# Fitting a nanobody to a MarR family regulator

The target was a MarR family transcriptional regulator from Pseudomonadota, possibly a single domain of the protein. Its binding site was mostly helical, mixing hydrophobic side chains with charged ones.

Target sequence: MLRVVARRYDEQLAQAGLKGTQYSLLSHLVVSSPVQPSLLAADMGLDASTLTRNLAVLADQGWVQMVPGDDGRSRRVLITDAGRAKRAEGLPYWKAAQQSLNQRLGEPDVAALHALLDRGFARLADDTPALAE

Starting nanobody: QVKLEESGGGLVQAGRSLRLSCAASEHLTGIALVGWFRQAPGKERESVAVIRSGVGIISYADSVKGRFTISRDNAKKTLYLQMNSLKPEDTAVYYCAARSFTIFAGFSWGQGTQVTVSS

Structure prediction before any mutation:
């Protein structure tokens, strides 16, 4: 299931020179950067090693960079102007992939799948309540 | 995809308070990130306050820390932003947004509610 879904996004986003994971990371960073890598990984449901490899590729393209945090202690991921432009280039292709998926599966089933995955991930990944800090 | 609708914006005098509400079509407890974002004229959209369910962390922009409080009512499927001590620089369209854990899902956005803070 997930590999078939990933292929659909990859096929569309290749027209902008992107993989689905790259588009998703850039899209999140447009609104969340600068952000600590650990928080970005949590938001995306990625382990640290997978995020590190994906960020290295984006940095090699000049789409992101690692910058010091405001306190100088931790590194943060910052999207560049080139990264914002590349995400904008990918947007129509991401929408096309999403629309194709909705058409093939039906919007109610796609919504149910996302809800189940989100609830399952939250139950498996976090023993601490969101408001515990 | 979750549908989001903001309300509670308006014109308010500096130093006063507003409370924004965001009604969701789905429960918010399973969503990886849910929060408030804003866009002032001519500026990029920025995060204001977010709940990160995966790590149990609430994050605020430095410019609003201590003045704004995000909260949610899971039974009502509603996200709130309490905005105290409002300043003219808080003037923006405020958006409710949610992001699922799946890497291929994007953000779902509301249509936005205007907040205007006068001197």
């Amino acid at each position: 299931m997930l590999r078939v879904v990933a292929r659909r996004y990859d096929e569309q986003l290749a027209q902008a020179g992107l993989k689905g994971t790259q588009y998703s990371l850039l899209s999140h960073l447009v609104v969340s950067s600068p952000v600590q890598p650990s928080l970005l990984a949590a938001d995306m449901g990625l382990d640290a090693s997978t995020l590190t490899r994906n960020l290295a590729v984006l940095a090699d393209q000049g789409w992101v960079q690692m910058v010091p945090g405001d306190d100088g202690r931790s590194r943060r991921v910052l999207i560049t102007d080139a990264g914002r432009a590349k995400r904008a280039e990918g947007l129509p292709y991401w929408k096309a992939a999403q629309q194709s998926l909705n058409q093939r599966l039906g919007e109610p089933d796609v919504a149910a799948l996302h809800a189940l995955l989100d609830r399952g991930f939250a139950r498996l990944a976090d023993d601490t309540p969101a408001l515990a800090e | 995809q979750v549908k989001l609708e903001e309300s509670g914006g308006g014109l308010v005098q500096a130093g006063r308070s507003l409370r924004l509400s965001c009604a969701a079509s789905e429960h918010l407890t399973g969503i990886a990130l849910v929060g408030w974002f804003r866009q002032a004229p001519g500026k990029e959209r920025e995060s204001v306050a977010v709940i990160r369910s995966g790590v149990g962390i609430i994050s605020y922009a430095d410019s609003v820390k201590g003045r704004f409080t995000i909260s949610r009512d899971n039974a009502k499927k509603t996200l709130y932003l309490q905005m105290n001590s409002l300043k003219p620089e808080d003037t923006a369209v405020y958006y409710c947004a949610a992001r699922s854990f799946t890497i291929f899902a994007g953000f779902s956005w509301g249509q936005g509610t205007q907040v205007t803070v006068s001197s």

Residues are numbered sequentially along each chain, not by an antibody scheme. At the outset, the nanobody's CDR3 loop made most of the contacts, with help from CDR1, CDR2 and the framework. Each variant was built on, and compared with, the best design so far, called the baseline. All structures and effects on binding here were computed, not measured.

## 1. Ser100 to Met

Replacing Ser100 with Met in CDR3 gave a far poorer predicted binder. Serine had only brushed the target's Asp43 and Asp118, yet with methionine the nanobody could not be placed reliably. A long, nonpolar side chain may not fit there.

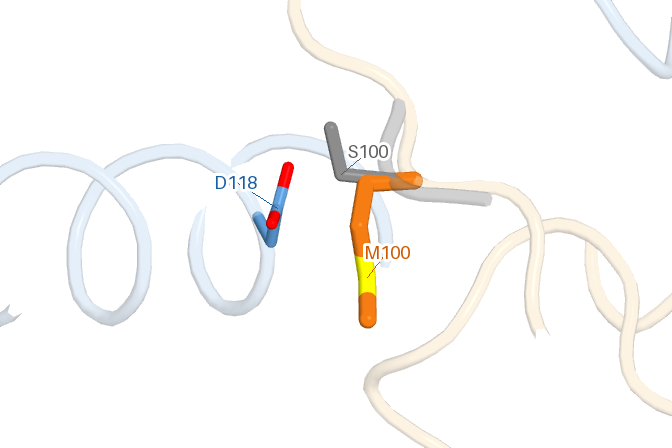
Ser100 to Met near the target's Asp118, with the old side chain gray, the new one orange and target residues blue. These views use one predicted model apiece and draw its polar contacts as dashes; only those that persist from model to model count as bonds in the text.

## 2. Arg52 to Phe, Phe104 to Tyr

Arg52 to Phe in CDR2, together with Phe104 to Tyr in CDR3, made a much poorer predicted binder. Arg52 had lain against the target's Leu39 and formed a salt bridge with its Asp43, while Phe104 had covered the target's Ala6, Tyr9 and Gly20. No dependable complex emerged. Phenylalanine cannot pair with a carboxylate, a plausible cost, though the replacements were not separated.

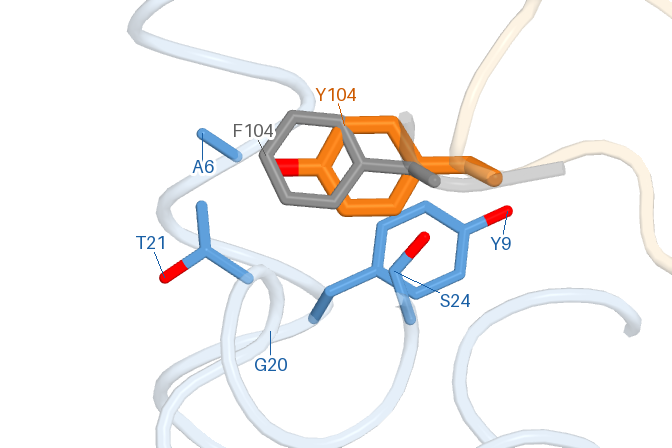
Phe104 to Tyr beside the target's Ala6, Tyr9 and Gly20.

## 3. Leu33 to His, Gly56 to Glu

With Leu33 to His in CDR1 and Gly56 to Glu in CDR2, the nanobody was a far poorer predicted binder. Leucine had rested against the target's Asp43, and glycine had grazed its Thr128. The variant's placement was uncertain, and either replacement could have been responsible.

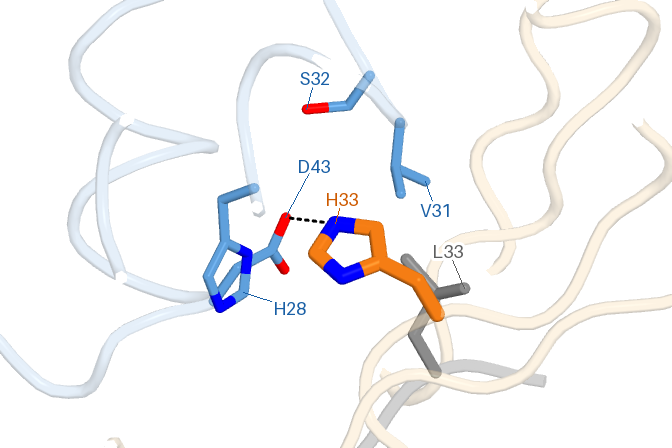
Leu33 to His near the target's His28, Val31 and Asp43.

## 4. Gly30 to His

Gly30 to His in CDR1 left predicted binding about the same. Glycine had skimmed the target's Asp118 and Arg119, whereas histidine leaned on that arginine. The added contact brought no evident benefit, and the baseline stayed.

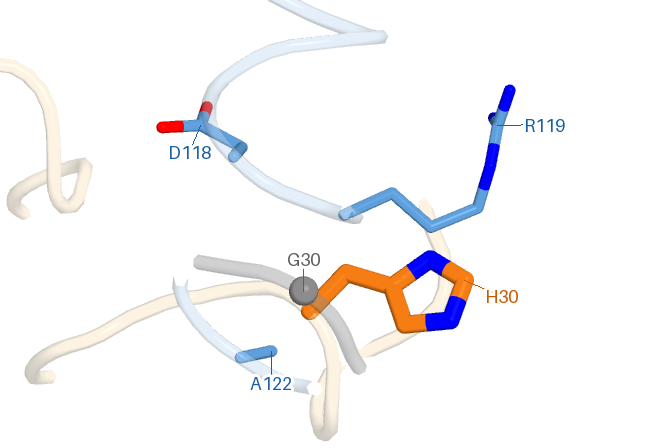
Gly30 to His beside the target's Asp118 and Arg119.

## 5. Ser100 to Ile

Changing Ser100 to Ile produced a much poorer predicted binder, with no trustworthy binding arrangement. Like methionine, branched isoleucine adds bulk and removes the hydroxyl near the target's Asp118, suggesting that this spot needs something small, perhaps also polar.

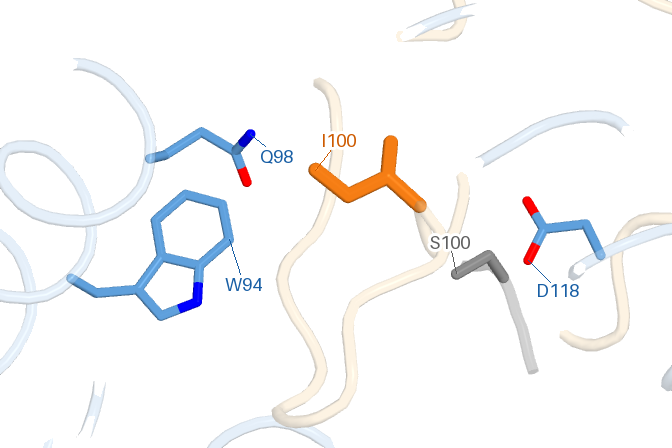
Ser100 to Ile near the target's Trp94, Gln98 and Asp118.

## 6. Phe101 to Met, Ala105 to Pro

Phe101 to Met and Ala105 to Pro, both in CDR3, gave a comparable predicted binder. Methionine still met the target's Phe121, but lost the contact with its Ala122 and a backbone hydrogen bond to its Asp118. Proline, like alanine, made only glancing contacts. Meanwhile, the nanobody's Ile103 reached the target's Leu2 and Leu117, and Phe104 reached the target's Leu101. Gains may have offset losses, and neither replacement was kept.

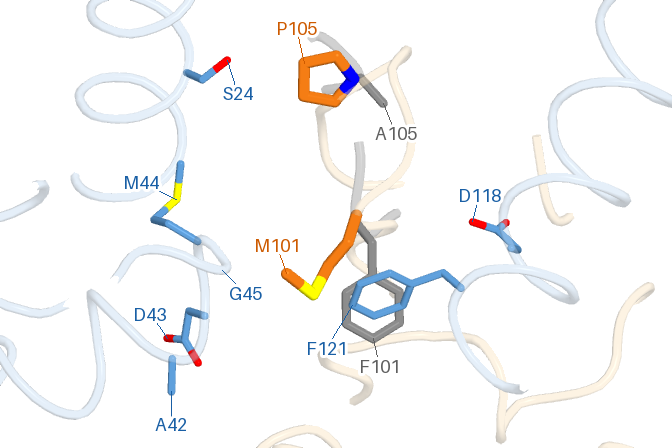
Phe101 to Met and Ala105 to Pro, with the target's Ser24, Asp118 and Phe121.

## 7. Leu33 to Arg, Ser100 to Arg

The combination of Leu33 to Arg and Ser100 to Arg was a far poorer predicted binder. Both positions had been near the target's Asp43, so positive charge might seem suitable, but no reliable complex formed. This fitted a size limit at position 100, although position 33 may also have contributed.

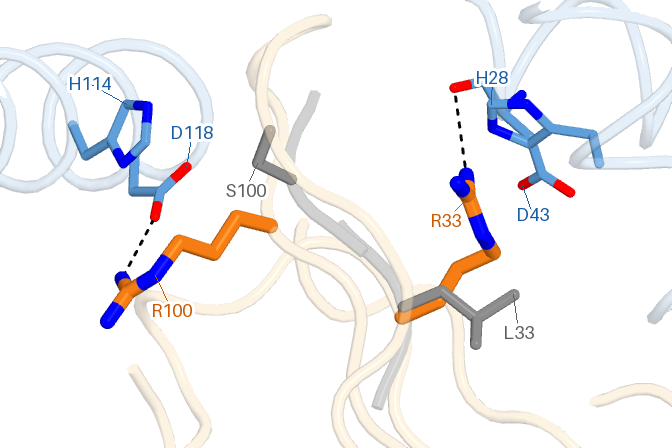
Leu33 to Arg and Ser100 to Arg near the target's His28, Asp43 and Asp118.

## 8. Arg52 to Ser

Arg52 to Ser yielded a much poorer predicted binder, whose position on the target was unresolved. Serine is probably too short to both cover the target's Leu39 and bond with its Asp43, as arginine had done.

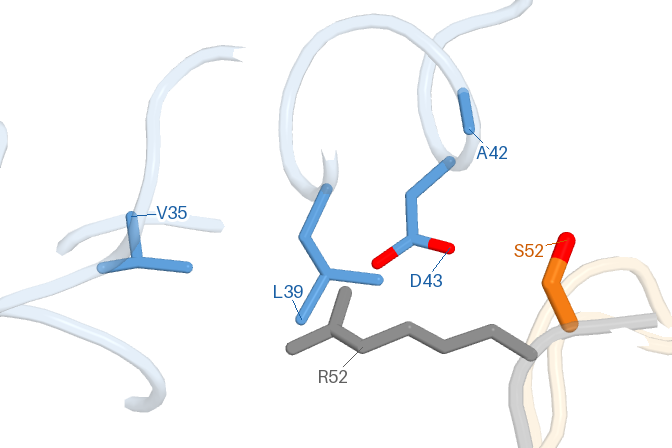
Arg52 to Ser near the target's Leu39 and Asp43.

## 9. Arg99 to Lys

Arg99 to Lys in CDR3 made a better predicted binder, which became the baseline. Arginine had pressed against the target's His28 and Met44, while lysine touched these and Asp43 only lightly. The contacts did not explain the gain, though a slimmer side chain with the same charge may have been easier to accommodate.

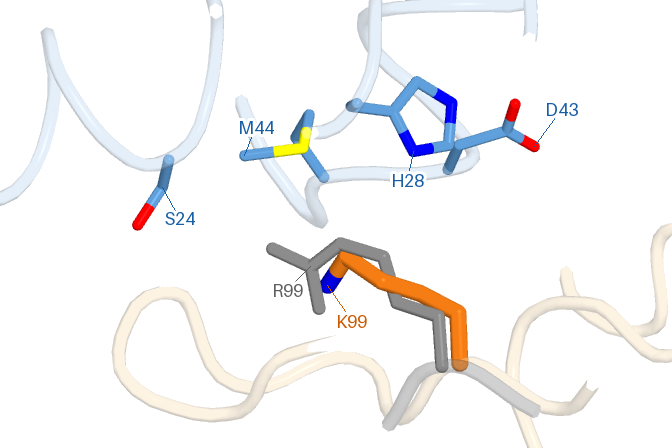
Arg99 to Lys among the target's His28, Asp43 and Met44.

## 10. Gly54 to Arg, Phe101 to Gly

Pairing Gly54 to Arg in CDR2 with Phe101 to Gly gave a better predicted binder, and both were carried forward. Position 54 had lacked a stable partner. Its arginine now formed a salt bridge with the target's Asp118, hydrogen-bonded to the backbone of its Ala42 and lay against its Phe121.

Gly101 gave up phenylalanine's contacts with the target's Phe121 and Ala122, but its backbone hydrogen-bonded to the target's Asp118 and Gly45. Removing the ring may have made room for the arginine, although neither replacement was tested alone.

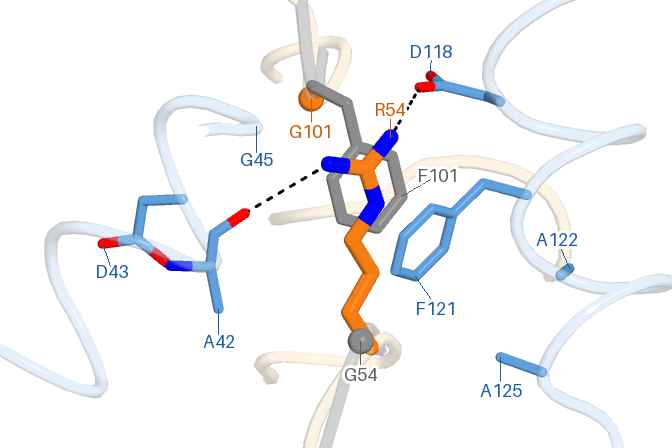
Gly54 to Arg and Phe101 to Gly, with the target's Ala42, Gly45, Asp118 and Phe121.

## 11. Arg52 to His, Phe104 to Tyr

From Arg52 to His and Phe104 to Tyr came a better predicted binder and a new baseline. Histidine stayed against the target's Leu39 and Asp43, exchanging the salt bridge for a hydrogen bond. Unlike phenylalanine or serine, it offered both bulk and a polar group, which may be what this position needs.

Tyrosine covered the same target residues as phenylalanine: Val5, Ala6, Tyr9 and Gly20. Elsewhere, the nanobody's Ile57 reached the target's Leu39, while Lys99 lost a hydrogen bond to the target's Asp43 backbone. Credit could not be divided, but tyrosine's acceptance here pointed to Phe52 as the likelier problem in variant 2.

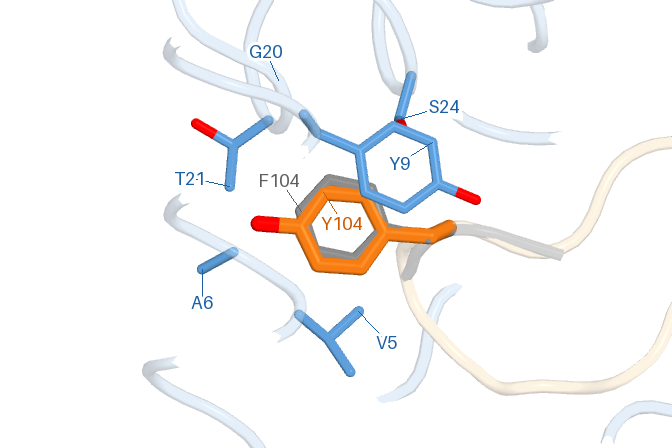
Phe104 to Tyr against the target's Val5, Ala6, Tyr9 and Gly20.

## 12. Gly101 to Leu, Tyr104 to Arg

Gly101 to Leu with Tyr104 to Arg resulted in a far poorer predicted binder. Leucine met the target's Phe121 but lost glycine's backbone hydrogen bonds, and the nanobody's Arg54 lost the target's Phe121 and Asp118, as if displaced. Arg104 retained only the target's Tyr9, suggesting that a flexible, charged chain covered this patch less well than a ring.

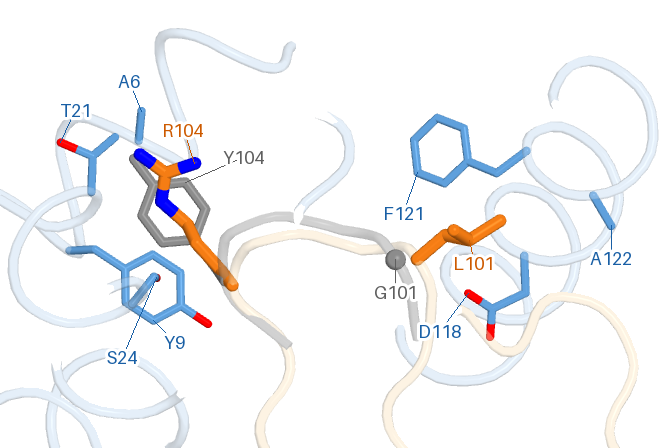
Gly101 to Leu and Tyr104 to Arg, with the target's Tyr9, Asp118 and Phe121.

## 13. Ile31 to Val, Ala105 to Gly

After Ile31 to Val in CDR1 and Ala105 to Gly in CDR3, the design was a much poorer predicted binder. Position 31 lost a faint contact with the target's Asp118, while position 105 remained marginally involved. The nanobody shifted, breaking the salt bridge between its framework Glu44 and the target's Arg84. The local contacts did not explain this, but trimming these side chains may have altered the loops' shape.

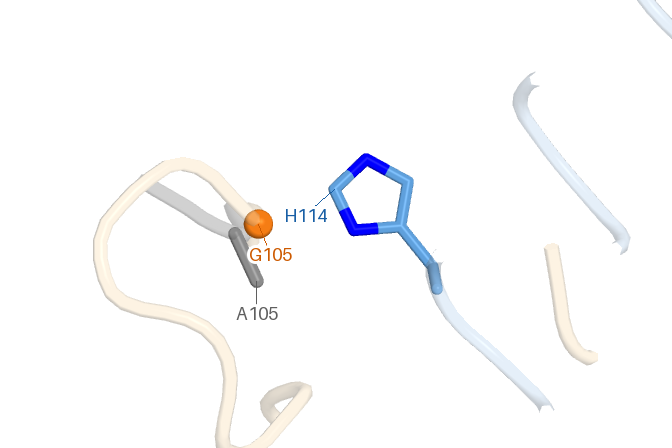
Ala105 to Gly near the target's His114.

## 14. Gly30 to Val, Phe107 to Lys

Gly30 to Val plus Phe107 to Lys in CDR3 was a far poorer predicted binder. Valine met the target's Arg119, as histidine had without apparent harm. Phenylalanine had spanned the target's His28 and Val31, whereas lysine kept only the valine and approached the target's positively charged Arg87. The nanobody moved, and its Ser47 lost a backbone hydrogen bond to the target's Val31. Lost packing and repulsion made lysine the likelier cause, though it was not isolated.

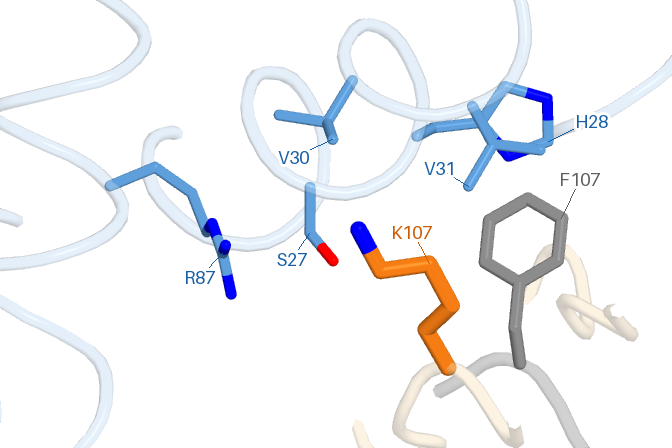
Phe107 to Lys near the target's His28, Val31 and Arg87.

## 15. Gly106 to Phe

Gly106 to Phe in CDR3 gave a poorer predicted binder. The ring only grazed the target's Trp94, as glycine had, although the nanobody's Tyr104 gained contact with that tryptophan. The contacts did not account for the decline; the loop may need glycine's flexibility.

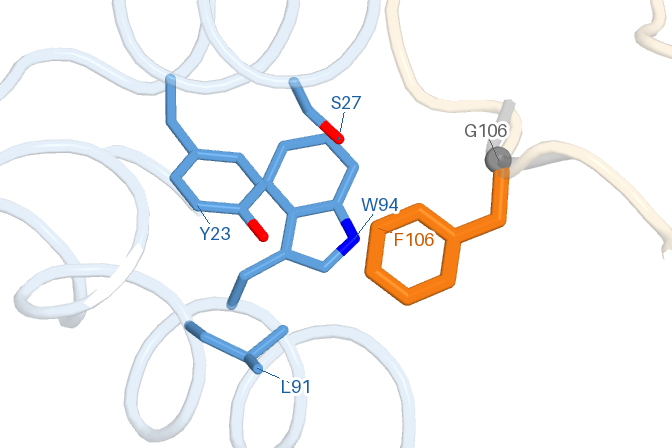
Gly106 to Phe near the target's Tyr23, Leu91 and Trp94.

## What this target wants

The best design was variant 11, carrying His52, Arg54, Lys99, Gly101 and Tyr104. It was a far better predicted binder than the start, with a moderately confident modelled interface.

Final nanobody: QVKLEESGGGLVQAGRSLRLSCAASEHLTGIALVGWFRQAPGKERESVAVIHSRVGIISYADSVKGRFTISRDNAKKTLYLQMNSLKPEDTAVYYCAAKSGTIYAGFSWGQGTQVTVSS

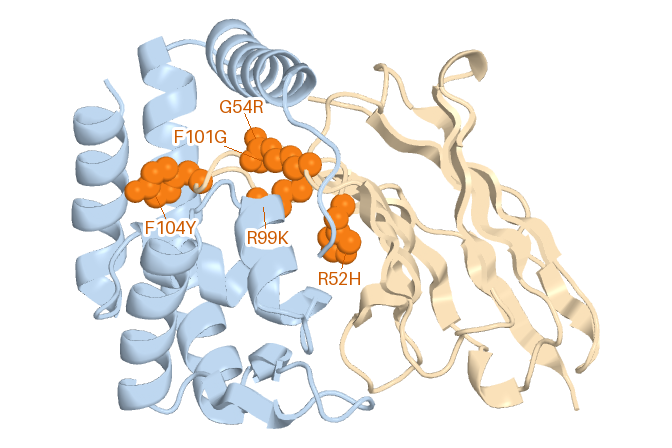
The final complex, with the target pale blue, the nanobody pale orange and side chains that differ from the start as orange spheres.

The predictions favored polar partners for the target's aspartates: His52 for Asp43, and Arg54, Ser100 and the Gly101 backbone for Asp118. They also preferred lysine to arginine at nanobody position 99.

Nonpolar contacts carried much of the rest. The nanobody's Ile103 sat against the target's Thr21, Met44 and Leu46, and an aromatic ring at 104 covered the patch around the target's Tyr9. The nanobody's Phe37, Phe107 and Trp109 surrounded the target's Val31, while its Glu44 paired with the target's Arg84.

On the nanobody, the predictions argued against bulk at 100 or 106 and against serine at 52. More tentatively, since the evidence came from paired replacements, they favored keeping Leu33, Ile31 and Ala105, leaving glycine at 101 alongside Arg54, and avoiding phenylalanine at 52 or positive charge at 104 and 107.